Mutational analysis of a nanobody designed against FeoA

The surface that the nanobody covers on FeoA, an iron-uptake protein from Campylobacterales, spans several strands, a positively charged loop and the edge of a helix. All effects on binding described here, like the structures behind them, come from computational prediction and not from experiment.

Target sequence: MITLSQLNAGEKAFVTHIEADGELKQRLFSLGLRRGSHLKIKATSIAKSTMEIEVGSTLLALRFEEAKSIGVQRA

Starting nanobody: QVQLQESGGGLVQAGGSLRLSCKASGISFSDYVTTWYRQAPGKERELVALINPEGRPGTVDSVKGRFTISRDNVQNTVYLEMNNLKPEDTAVYYCNADRDELGLDYWGQGTQVTVSS

Computed backbone of the complex, before any changes:
């Protein structure tokens, strides 16, 4: 099992599970990121500990800490 | 009142094919993430494939190219087409429908797939 935080720019995946508490989980849902979402990693920043992902036509920014809670399968 | 009913399992020789069906009543699959899981004896249940409300499928690497998930919104049925079956695919296959943002989670009773060598 791998997490979203382990993916590099250019990789595609879909979400298999979200291991998060209520607040983080609700925030991810409000951003359109949920189980079954397909995504592509657009960019990462080690210095800022963030990653930018494309979900549908939307670009989202996540901290690596948040991305560690999101299980994925590489597409 | 919500029911998920799997069917289509059975005994098949290695290299064979089966199509599993999951028919829903009380919900529309187009509103749910629908997932096929499987569980072999002595192993943990594992995700095999899912299809999201938008109709986009995803499959795990171990079955990619052999299994295809699809949905028929008119019949309110989700399918798992399984080709080139292997003995290691032997398991009980479960249909799950969820809307995690609403706390809704439904399971079928499972259908046995047995692949003989």
């Amino acid at each position: 099992m791998i997490t979203l935080s382990q993916l590099n720019a250019g990789e595609k995946a879909f979400v298999t599970h979200i291991e998060a508490d209520g607040e983080l989980k609700q925030r991810l849902f409000s951003l359109g990121l949920r189980r079954g979402s397909h995504l592509k990693i657009k960019a990462t920043s080690i210095a800022k500990s963030t990653m930018e992902i494309e979900v549908g036509s939307t670009l989202l920014a996540l901290r690596f800490e948040e991305a560690k809670s999101i299980g994925v399968q590489r597409a | 009142q919500v029911q998920l009913q799997e069917s289509g399992g059975g005994l098949v020789q290695a290299g064979g094919s089966l199509r599993l069906s999951c028919k829903a009543s009380g919900i529309s699959f187009s509103d749910y993430v629908t997932t096929w899981y499987r569980q072999a004896p002595g192993k943990e249940r594992e995700l095999v494939a899912l299809i999201n409300p938008e109709g986009r499928p995803g499959t795990v690497d171990s079955v990619k190219g052999r299994f295809t998930i699809s949905r028929d919104n008119v019949q309110n049925t989700v399918y798992l087409e399984m080709n080139n079956l292997k003995p290691e695919d032997t398991a009980v296959y479960y249909c799950n429908a969820d809307r995690d943002e609403l706390g809704l989670d439904y399971w079928g009773q499972g259908t046995q797939v047995t692949v003989s060598s």

Numbering is sequential along each chain and follows no antibody scheme. Mutations are always in the binder, and each mutant is built on and compared with the best design so far.

The first mutant pairs L50R in CDR2 with D100G in CDR3 and ranks far lower than the start. No reliable complex is predicted. Binder L50 originally rests against target F14 and G36, while D100 forms a salt bridge with target K25 and touches target F29. Putting charge on a nonpolar patch and removing an acidic side chain could each be costly.

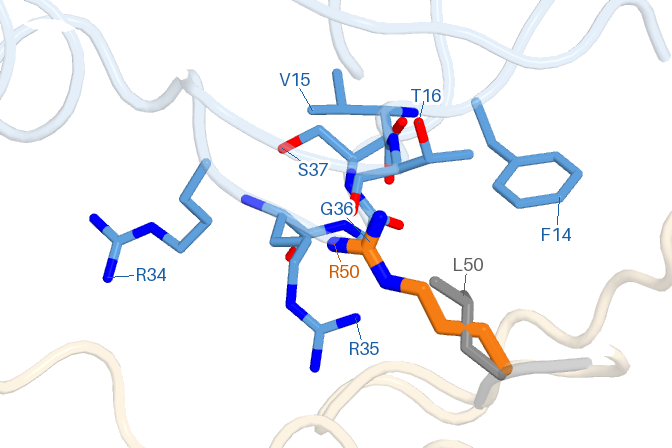
L50R laid onto the earlier pose near target F14, R35 and G36, with the old side chain gray, the new one orange and target residues blue. In every panel, a dashed line is a polar contact in that particular model; the description keeps to bonds found in a majority of the models.

T35P in CDR1 with G58K in CDR2 is computed to be strongly unfavorable, and the model cannot place the binder with confidence. Proline cannot supply the hydrogen bond from binder T35 to target R35, and lysine adds bulk where glycine only grazes target F14. This mutant cannot separate the two effects.

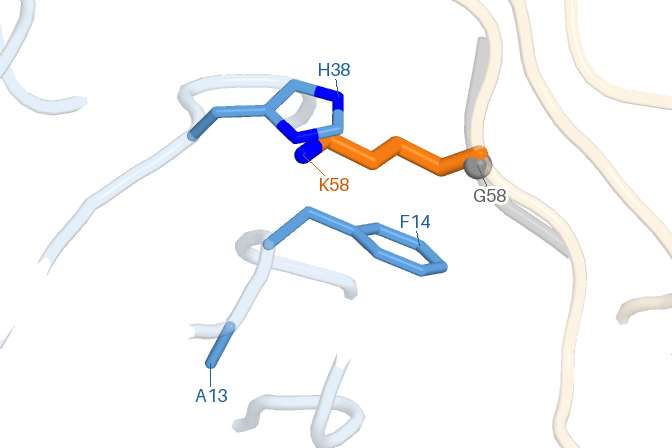
G58K laid onto the earlier pose beside target A13, F14 and H38.

V33T, in CDR1, outperforms the start in silico and is carried forward. Valine lies against target R35. Threonine, similar in shape, keeps that contact and adds a hydrogen bond to the arginine's backbone, which probably explains the gain.

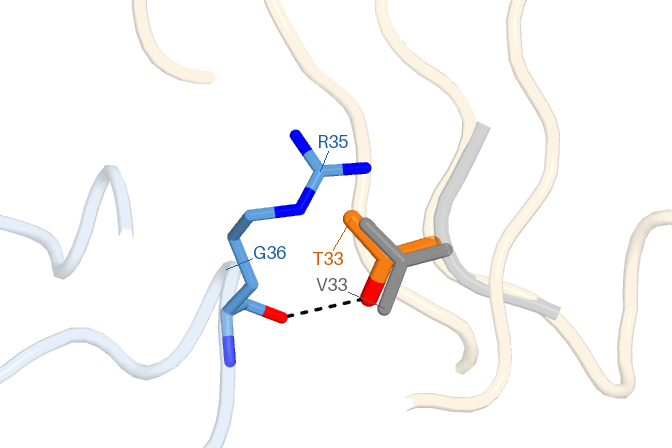
V33T beside target R35 and G36.

The CDR2 pair N52E and P53R ranks lower. Binder N52 hydrogen-bonds to the backbone of target G36, whereas glutamate still touches G36 but bonds to target H38 instead. At position 53, a proline that scarcely reaches target R34 becomes an arginine pressed against it. Either the lost backbone bond or repulsion between like charges may be responsible.

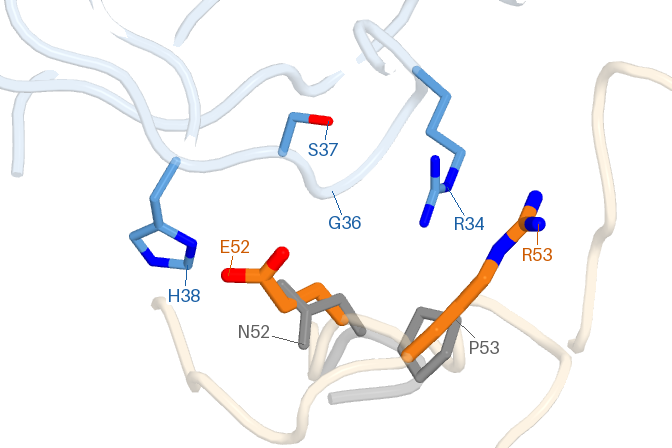
N52E and P53R with target R34, G36 and H38.

Combining F29S in CDR1 with D100E is computed to be favorable, and both mutations are kept. Binder position 29 has no consistent target contact in either form. Position 100 stays against target F29 but leaves K25 for target R35, gaining packing, a salt bridge and a bond to its backbone. Binder T35 and N96 lose their hydrogen bonds to that arginine. The new CDR3 contacts are a plausible cause, although neither mutation is tested alone here.

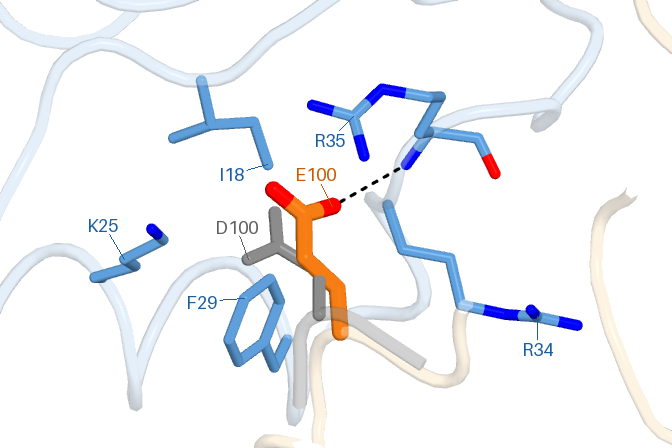
D100E with target K25, F29, R34 and R35.

R56E, in CDR2, leaves the ranking essentially unchanged and is not adopted. Both side chains lie against target H38, so this contact appears indifferent to the sign of the charge.

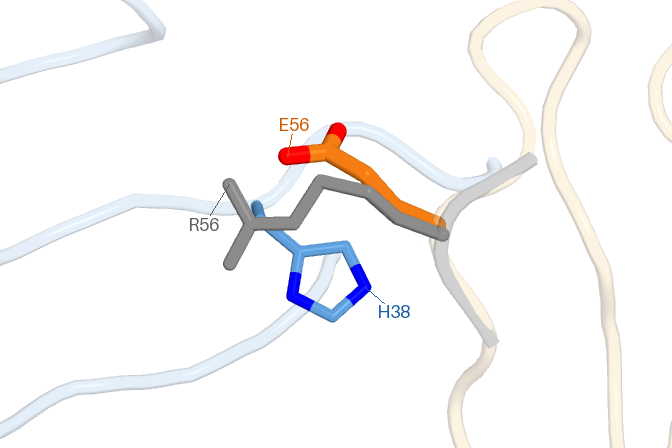
R56E beside target H38.

With T59S in CDR2 and E101L in CDR3, the design underperforms by a wide margin in silico. Position 59 skims target F14 and Q73 before and after. Binder E101, however, leans on target F29 and forms a salt bridge with target R34, and leucine hardly reaches either. E100 also stops packing against target R35, while framework K64 gains a bond to the backbone of target R74. The lost charge pair is the likeliest, though unproven, cause.

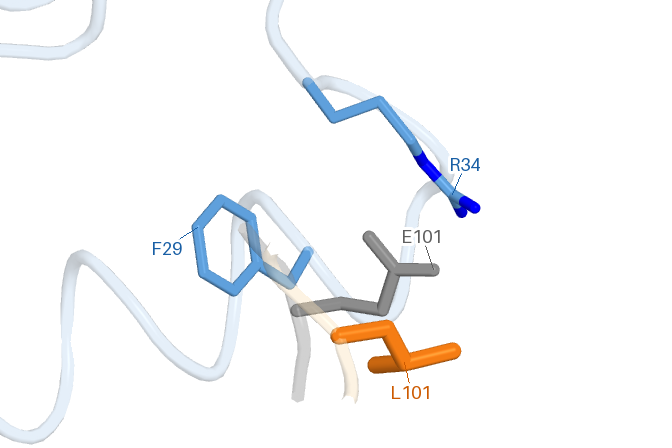
E101L with target F29 and R34.

G58K on its own ranks far lower. No dependable pose emerges. Glycine sits at the fringe of target F14 and H38, and its light contact may conceal a tight space or a backbone shape that lysine cannot accommodate. This mutation could account for the earlier result with T35P, so the proline's effect remains unknown.

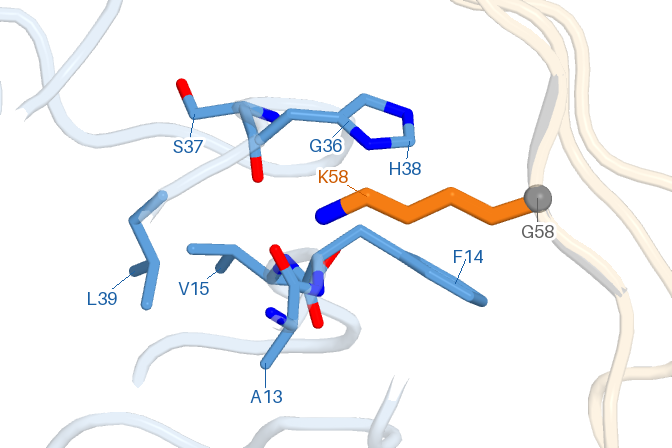
G58K laid onto the earlier pose near target F14, G36 and H38.

R56L together with D98S in CDR3 ranks higher and becomes the best design so far. Leucine keeps the contact with target H38. Serine replaces a salt bridge to target R35 with a hydrogen bond, binder T35 and N96 regain their bonds to that arginine, and binder D105 gains a salt bridge to it, although T33 no longer packs against it. A small neutral residue at 98 may let the arginine settle among more partners.

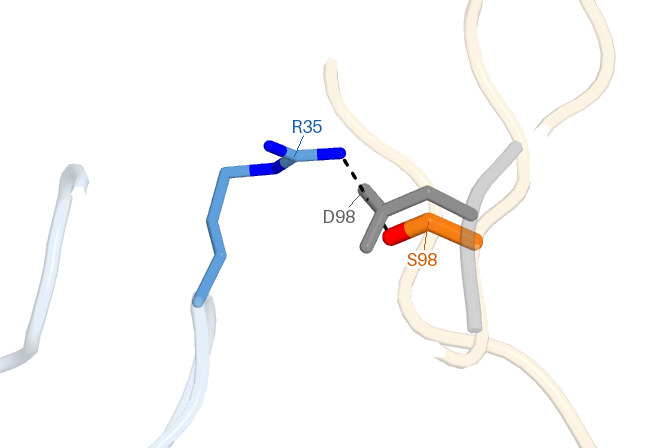
D98S beside target R35.

T33A with N96L in CDR3 is computed to be highly unfavorable. Binder T33 bonds to the backbone of target R35 and N96 also bonds to this residue, but their nonpolar replacements only brush it. Binder T35, Y37 and D105 lose their polar contacts with the arginine too, suggesting that these interactions depend on one another.

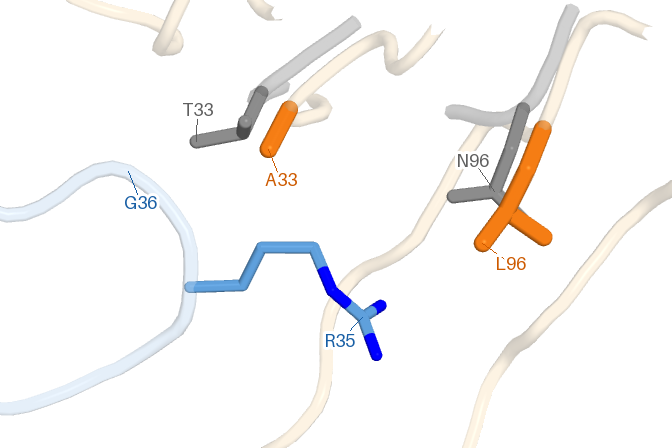
T33A and N96L with target R35 and G36.

E100G underperforms in silico. Glycine gives up the packing, salt bridge and backbone bond with target R35 and retains only a faint contact with target F29. Binder T35 and S98 also lose their hydrogen bonds to the arginine, though T35 now rests against it. The side chain at 100 thus seems to help hold this site together.

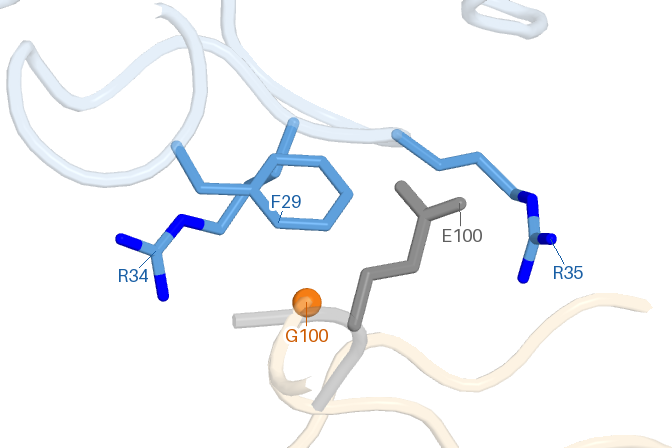
E100G with target F29, R34 and R35.

E100D ranks about level with the best design so far, which stays in place. Aspartate reproduces the glutamate's contacts with target F29 and R35, so the extra length appears unnecessary in this background. Binder T35 and S98 lose their bonds to R35, P53 meets target R34, and binder R99 approaches that same positive residue, all with little net effect.

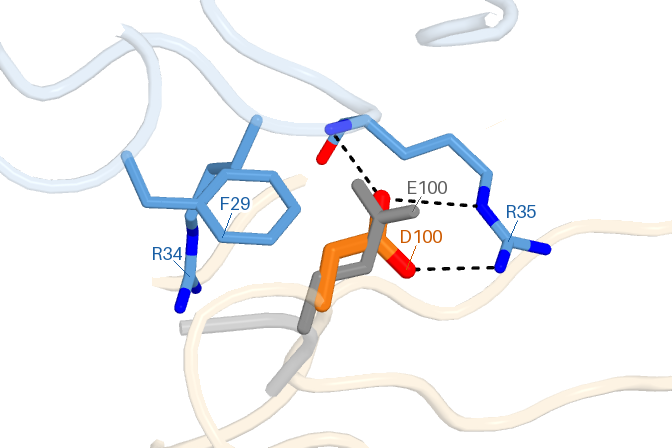
E100D with target F29, R34 and R35.

L56R combined with E100D is likewise computed to be neutral and is not kept. Arginine lies against target H38 as leucine does, and aspartate again preserves the contacts at 100. Binder T33 packs against target R35 once more, while T35 and S98 lose their bonds to it. Since restoring R56 costs little, D98S probably drove the earlier gain from R56L and D98S.

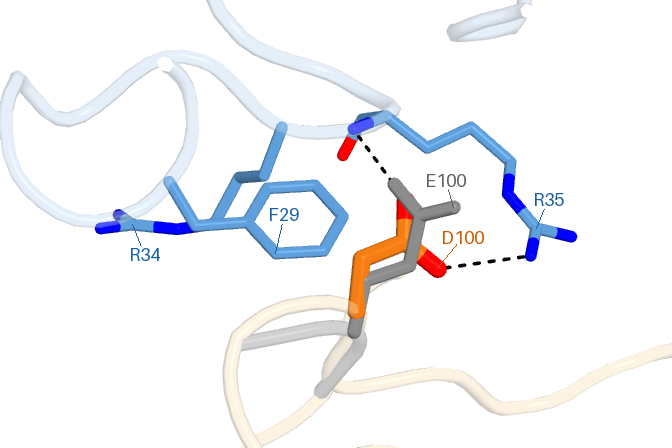
E100D, from the double mutant, with target F29, R34 and R35.

Pairing S98D with E100D is computed to be unfavorable. Binder D98 recovers its salt bridge to target R35, but D100 leaves that arginine for target K25, and binder T35, Y37 and N96 lose their hydrogen bonds to R35. Because E100D alone is neutral, the cost seems to come from D98, at least alongside D100. A salt bridge can evidently be worth less than the contacts it displaces.

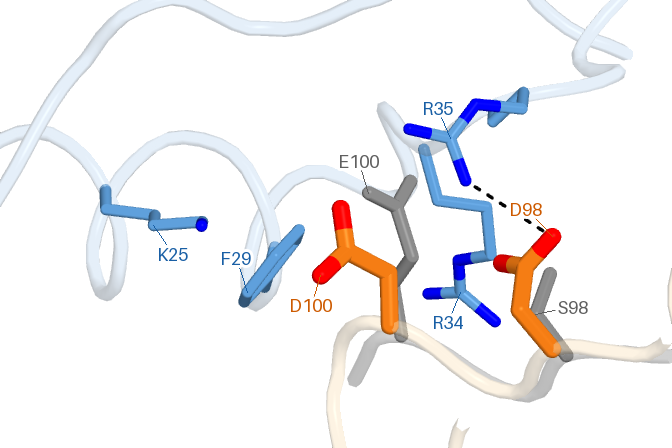
S98D and E100D with target K25, F29, R34 and R35.

P57S in CDR2 with D105N in CDR3 ranks much lower. Serine keeps the main-chain hydrogen bond from position 57 to target H38, whereas asparagine loses the salt bridge to target R35 and finds no lasting partner. The bonds from binder T33 and N96 to R35 also disappear, as does the contact of L50 with target G36. Both the lost charge and a more flexible CDR2 could contribute.

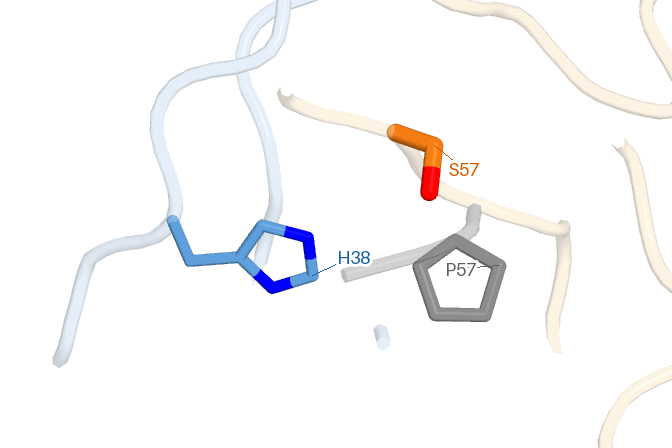
P57S beside target H38.

The L56S and S98Q mutant underperforms in silico. Serine still touches target H38. Glutamine hydrogen-bonds to target R35 and, along with binder Y37, packs against it, but E100 loses its packing and salt bridge there, and D105 loses its salt bridge too. The larger residue at 98 may displace these acids, although L56S is not tested separately.

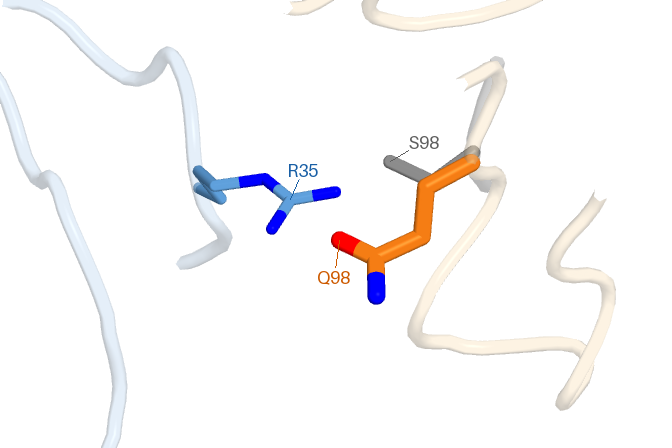
S98Q beside target R35.

The best design overall carries F29S, V33T, R56L, D98S and D100E. It ranks far higher than the start, and its interface is predicted with confidence.

Final nanobody: QVQLQESGGGLVQAGGSLRLSCKASGISSSDYTTTWYRQAPGKERELVALINPEGLPGTVDSVKGRFTISRDNVQNTVYLEMNNLKPEDTAVYYCNASREELGLDYWGQGTQVTVSS

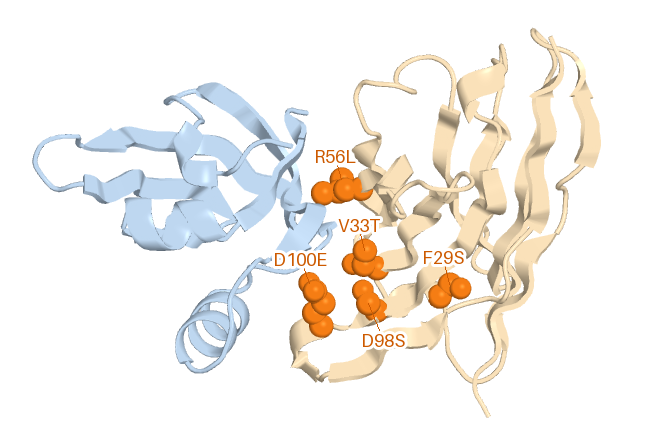
The final complex, with the target pale blue, the binder pale orange and side chains that differ from the start as orange spheres.

The predictions favor a binder that surrounds target R35 with polar partners: T33 bonding to its backbone, T35, Y37, N96 and a small neutral S98 donating or accepting hydrogen bonds, and acids at 100 and 105 pairing with its charge. Either glutamate or aspartate serves at 100 when S98 is present. Nearby, binder E101 pairs with target R34 and rests on target F29. Along the strands, the favored design keeps nonpolar L47 on target T16 and L50 on F14 and G36, with hydrogen bonds from binder N52, P57 and D61 to target G36, H38 and Q73, respectively. Position 56 tolerates arginine, glutamate or leucine. The predictions argue most directly against lysine at 58 and glycine at 100. Paired mutations also suggest avoiding aspartate or glutamine at 98, nonpolar replacements around target R35, loss of the acids at 101 and 105, and added positive charge at 50 or 53.